Scientist: How does a nanobody grip a site where a greasy strip of leucines runs into a crowd of acidic and basic side chains? The target is a putative anti-sigma-factor antagonist from Mycobacteriaceae.

Target sequence: MCRQLATVVTVDGVIDEINLDRLTALALRFVIPEKPYILDLSHVESFATHAVSLLSAIDERCYHRDVEWALIAGEPVRRALQNCTMTFPLADSVPDAMHEFAERLEERRRLLPLLTKKTA

Starting nanobody: QVKLEESGGGLVQAGGSLRLSCAASERPLGVLLDAWFRQAPGAEREFVAVIPWGTGDTYYADSVKGRFTISRDNAKVTVYLQMNNLKREDTAVYFCAVASTRRSRSRGYILFYWGQGTQVTVSS

Colleague: It needs to cover the hydrocarbon while accommodating the charges. All structures and binding effects here are computed from modelled interfaces, not measured. With each chain numbered sequentially, binder L33, F47, P52 and Y59 cover the target's helical strip of L111, L112 and L115, while binder R27 and R72 pair with target D59 and D66.

Scientist: What does L to P at position 29, in CDR1, do?

Colleague: Predicted binding stays about the same, so the start remains the running best. The leucine only grazes target T87, and proline finds no steady partner. Contacts elsewhere with target E100 and E107 disappear at no evident cost.

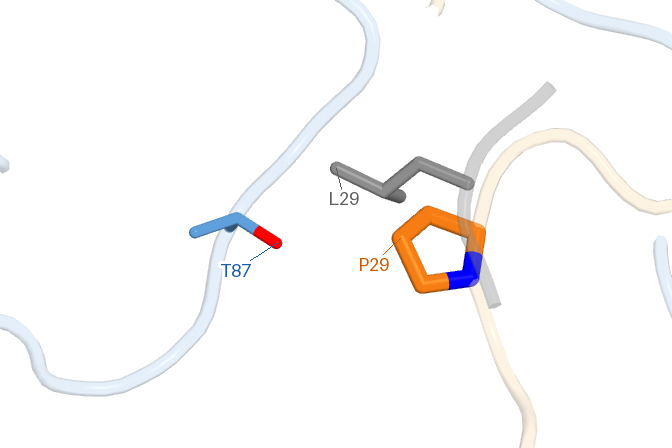
L to P at position 29 near target T87, with the old side chain gray, the new one orange and target residues blue. Throughout, dashed lines are the polar contacts of just the one model drawn; a bond that most other predictions lack is treated as absent in the text.

Scientist: And T to L at position 101, in CDR3?

Colleague: That is predicted to strengthen binding, and it becomes the running best. Threonine hydrogen-bonds to target E107, whereas leucine lies against E103, R104 and E107. Binder W53 also gains contact with target R108. Charged side chains have hydrocarbon stems, and covering these probably outweighs the lost hydrogen bond.

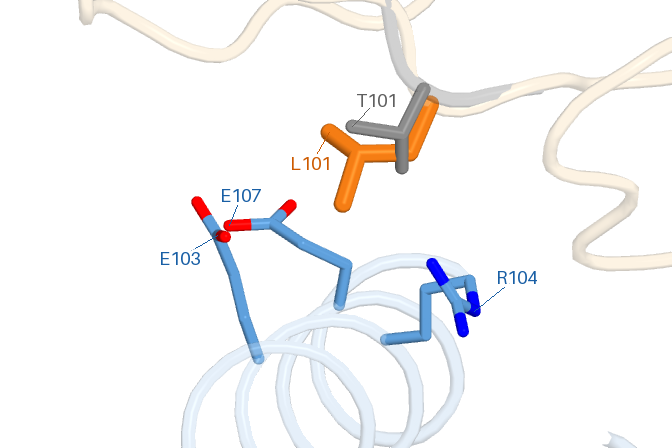
T to L at position 101, with target E103, R104 and E107.

Scientist: What about T to N at position 55, in CDR2, with G to P at position 108, in CDR3?

Colleague: Little change in binding is predicted, and neither is kept. Position 55 gives up a faint touch on target D66, while position 108 skims target E103 either way.

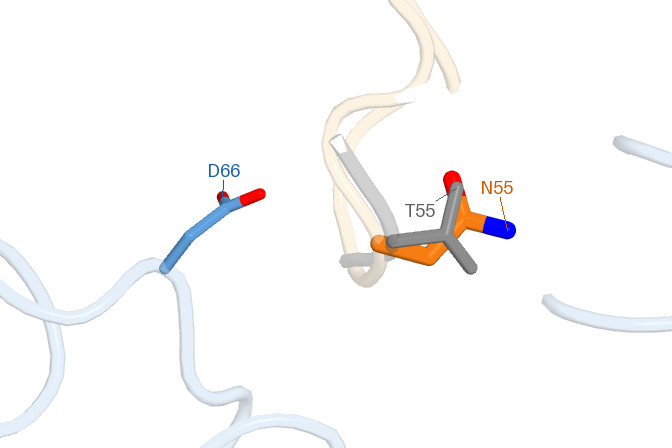
T to N at position 55, with target D66.

Scientist: Suppose we combine L to I at position 33, in CDR1, and P to A at position 52, in CDR2?

Colleague: The pair is predicted to weaken binding greatly. In the running best, L33 covers target L111 and L115, and P52 meets L112. The mutant cannot be placed reliably. Isoleucine's branching near the backbone or the loss of proline's rigid ring might spoil the fit.

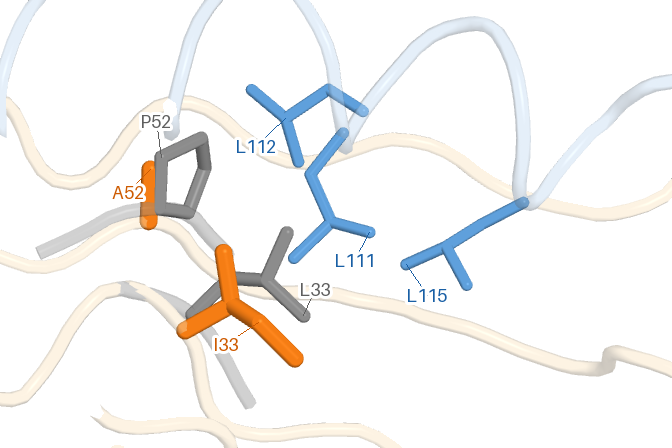
L to I at position 33 and P to A at position 52, with target L111, L112 and L115.

Scientist: How about P to V at position 28, in CDR1, and G to R at position 56, in CDR2?

Colleague: Predicted binding hardly moves, so the running best stands. Position 28 has no steady target contact in either form. G56 brushes target D66, and the arginine settles on no partner here.

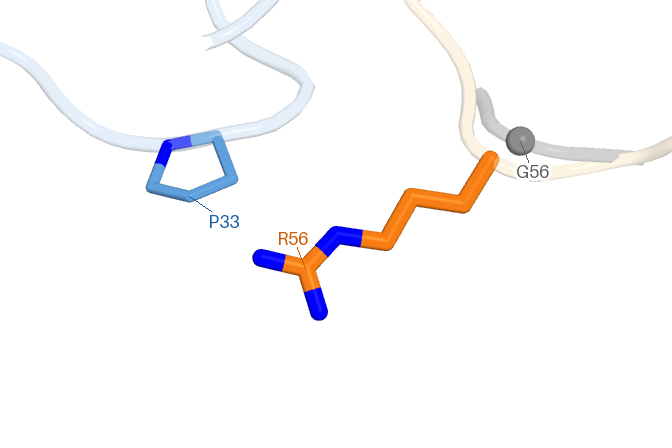
G to R at position 56, with target P33.

Scientist: Take R to G at position 27, G to L at position 54, Y to M at position 59 and I to V at position 110.

Colleague: Together they are predicted to weaken binding sharply, leaving no trustworthy pose. Beforehand, R27 pairs with target D59 and leans on Y63, G54 makes a backbone hydrogen bond to target D66, and Y59 and I110 cover target L112 and L111. All three binder loops are disturbed, so no single mutation takes the blame.

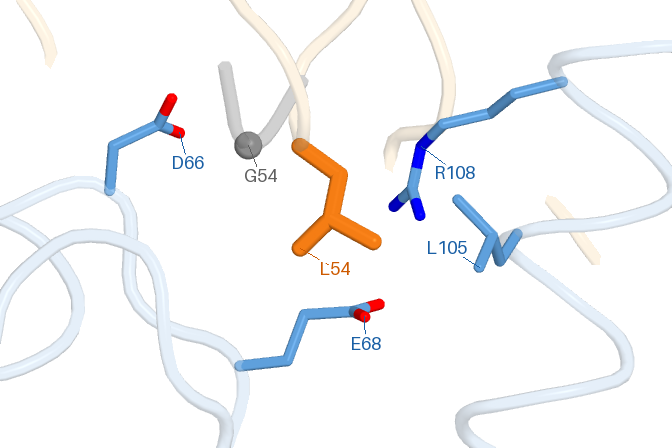
G to L at position 54, laid onto the earlier pose, with target D66, E68, L105 and R108.

Scientist: And L to I at positions 32 and 33, G to K at position 54 and I to T at position 110?

Colleague: Much weaker binding is predicted. Binder L32 normally nestles against target R104, E107 and R108, with a backbone hydrogen bond to R108. The new contacts are uncertain, but reshaping both leucines and putting polar threonine beside target L111 could loosen the packing. Lysine might also strain the backbone at position 54.

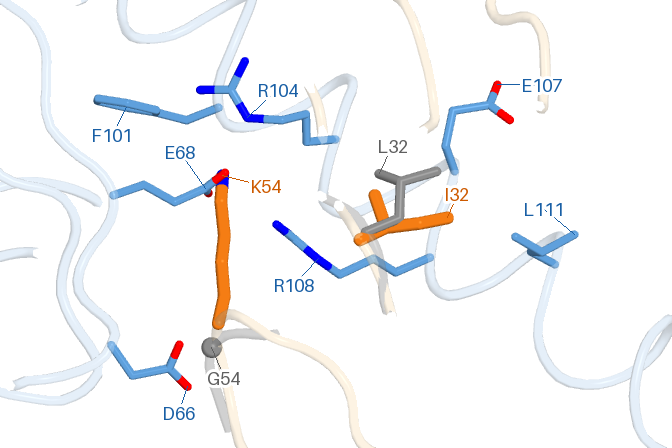
L to I at position 32 and G to K at position 54, laid onto the earlier pose, with target residues including D66, R104 and R108.

Scientist: What of L to Y at position 32, Y to I at position 59, L to G at position 101 and F to T at position 112?

Colleague: This mutant is predicted to weaken binding severely, and its placement is unclear. Glycine removes the side chain covering target E103, R104 and E107, while tyrosine may crowd that same helix. Binder Y59 and F112 also lose the rings that meet target L112 and L111.

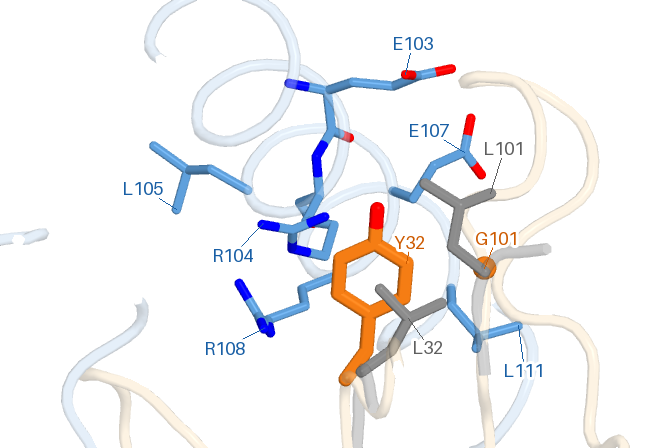
L to Y at position 32 and L to G at position 101, laid onto the earlier pose, with target residues including E103, R104, E107 and R108.

Scientist: What happens with L to I at position 32 and V to L at position 50, in CDR2?

Colleague: Binding is predicted to weaken, so the running best still carries only the position 101 mutation. No dependable pose emerges. Isoleucine may fit poorly by target R108, or leucine may be too large where binder V50 meets target L112.

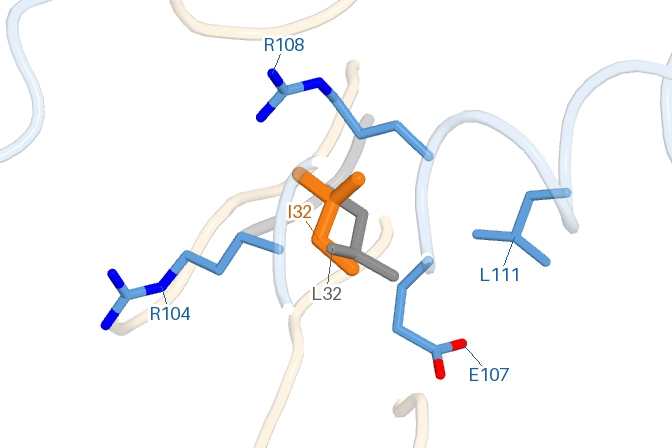
L to I at position 32, with target R104, E107, R108 and L111.

Scientist: And G to P at position 108 alone?

Colleague: It leaves predicted binding essentially unchanged and is dropped. Both residues merely graze target E103, suggesting that this spot contributes little.

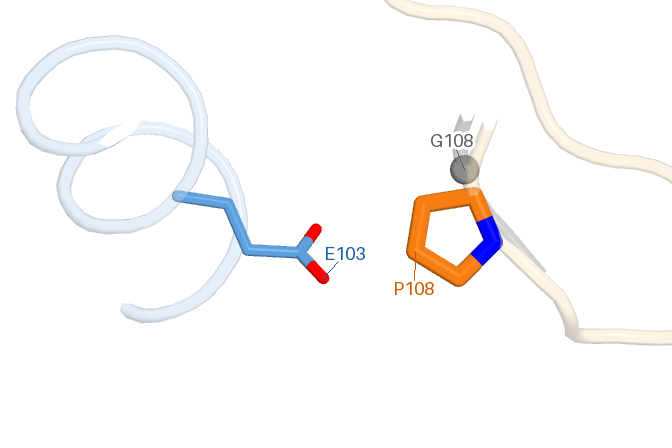
G to P at position 108, with target E103.

Scientist: Consider G to F at position 30, L to F at position 33, G to R at position 56 and S to R at position 104.

Colleague: These are predicted to strengthen binding, and all enter the running best. In CDR1, F30 rests on target P89 and R104, where glycine scarcely reached R104, and neighbouring L29 gains target F88 and P89. F33 keeps target L111 and L115 covered. R56 now forms a salt bridge with target D66, although it found no partner in the earlier mutant. Binder position 104, in CDR3, still lacks steady contact. Added packing and charge pairing plausibly help, but their shares cannot be separated.

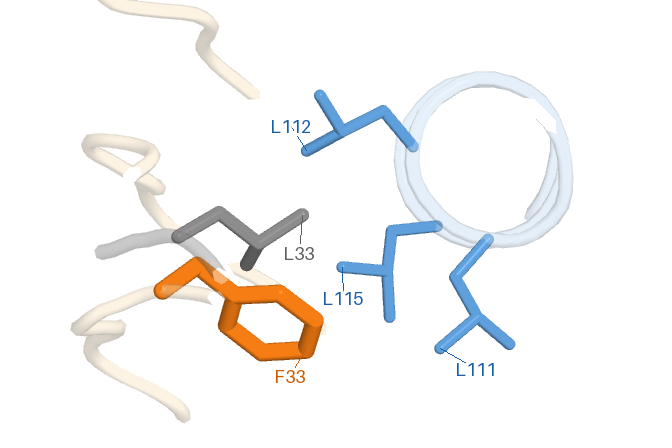
L to F at position 33, with target L111, L112 and L115.

Scientist: What does T to F at position 55 do?

Colleague: Predicted binding is about level, so threonine stays. The ring reaches target L105 and R108 where threonine had no steady partner, so contacts alone don't explain this result.

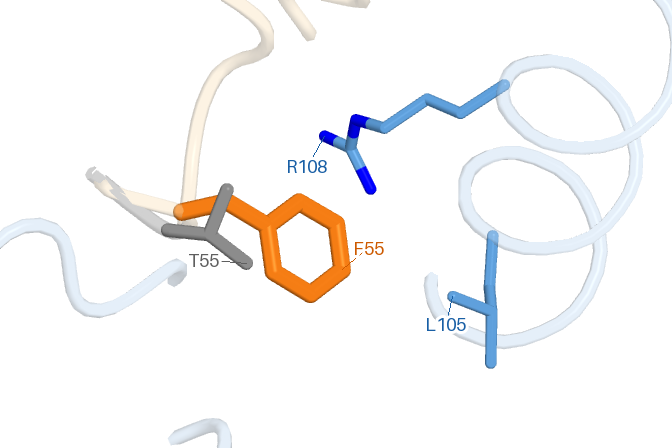
T to F at position 55, with target L105 and R108.

Scientist: And I to V at position 110 with F to W at position 112, both in CDR3?

Colleague: The pair is predicted to strengthen binding and is carried forward. Valine eases away from target L111, while tryptophan reaches target L115 from a position that had lost steady contact. Binder F33 spreads onto target R108 and L112 as binder V50 loses contact. The gain may come from this repacking of the leucine strip.

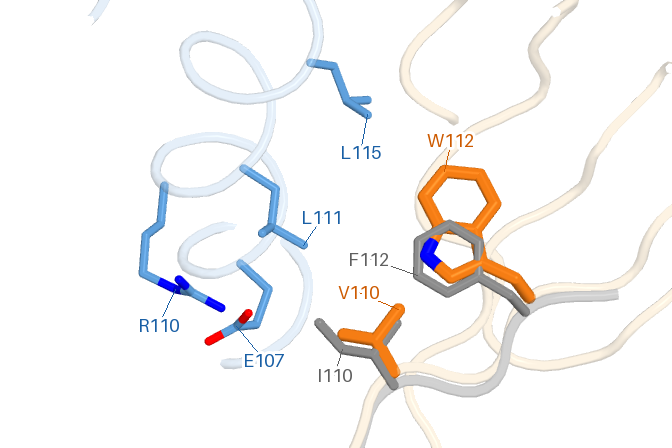
I to V at position 110 and F to W at position 112, with target E107, R110, L111 and L115.

Scientist: How about F to G at position 30, F to I at position 33, W to R at position 53 and T to G at position 55?

Colleague: They are predicted to weaken binding greatly and are discarded. G30 loses target P89 and only brushes R104, and I33 skims the leucine strip. R53 keeps the backbone hydrogen bond to target R108 but loses tryptophan's packing against Y63 and E68. G55 just grazes target D66. Removing so much aromatic surface is the likely cost.

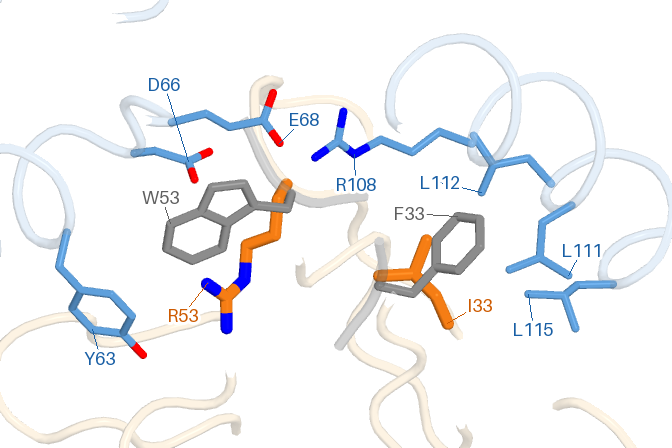
W to R at position 53 and F to I at position 33, with target residues including Y63, E68, R108 and L112.

Scientist: What about V to I at position 31, in CDR1, and R to E at position 103, in CDR3?

Colleague: Far weaker binding is predicted, and the running best stands. Position 31 retains its backbone hydrogen bond to target R108. Binder R103 lies against target E100 and pairs with target E103, whereas glutamate holds neither, and binder L101 loses target E103 and E107. Charge repulsion is a plausible cause, though untested alone. New salt bridges from binder R104 to target D92 and E100 do not compensate.

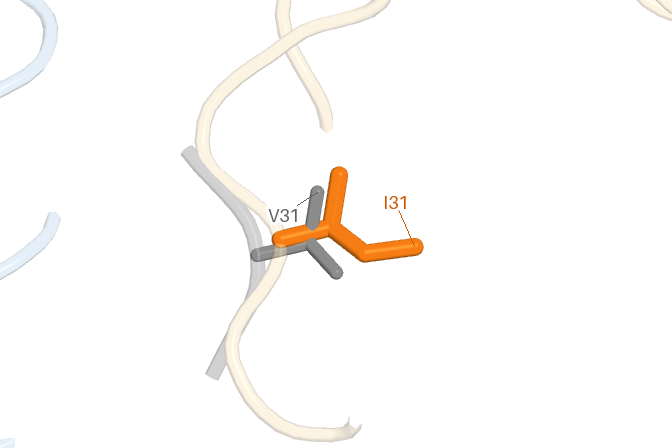
V to I at position 31, with no target residue near enough to draw.

Scientist: Which design is best overall?

Colleague: The one carrying F30, F33, R56, L101, R104, V110 and W112. It is predicted to bind far more strongly than the start, with a confidently modelled interface.

Final sequence: QVKLEESGGGLVQAGGSLRLSCAASERPLFVLFDAWFRQAPGAEREFVAVIPWGTRDTYYADSVKGRFTISRDNAKVTVYLQMNNLKREDTAVYFCAVASLRRRRSRGYVLWYWGQGTQVTVSS

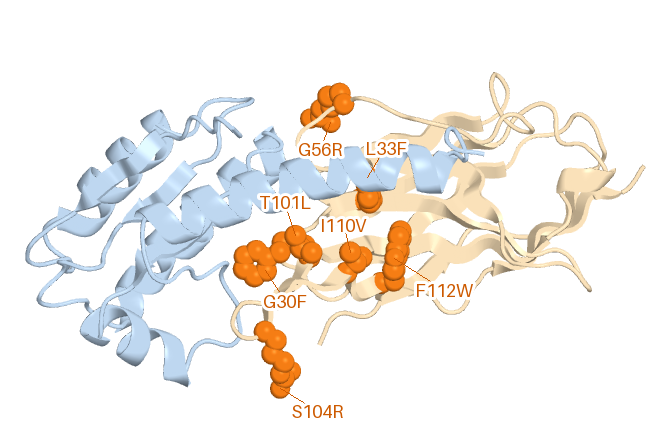
The final complex, with the target pale blue, the binder pale orange and side chains differing from the start as orange spheres.

Scientist: So what does this target want from a binder?

Colleague: The predictions favor broad hydrophobic cover: aromatics at binder positions 33 and 112 over the leucine strip, at 30 against target P89, and at 53 against target Y63. They also favor leucines at 32 and 101 on the stems of charged helix residues, and arginines at 27, 56, 72 and 103 facing target acids. Only L101 shows its benefit in isolation; the rest is inferred from combined mutations and modelled contacts. The predictions disfavor mutants that put isoleucine at 32 or 33, strip away those aromatic rings, or bring an acid to binder position 103.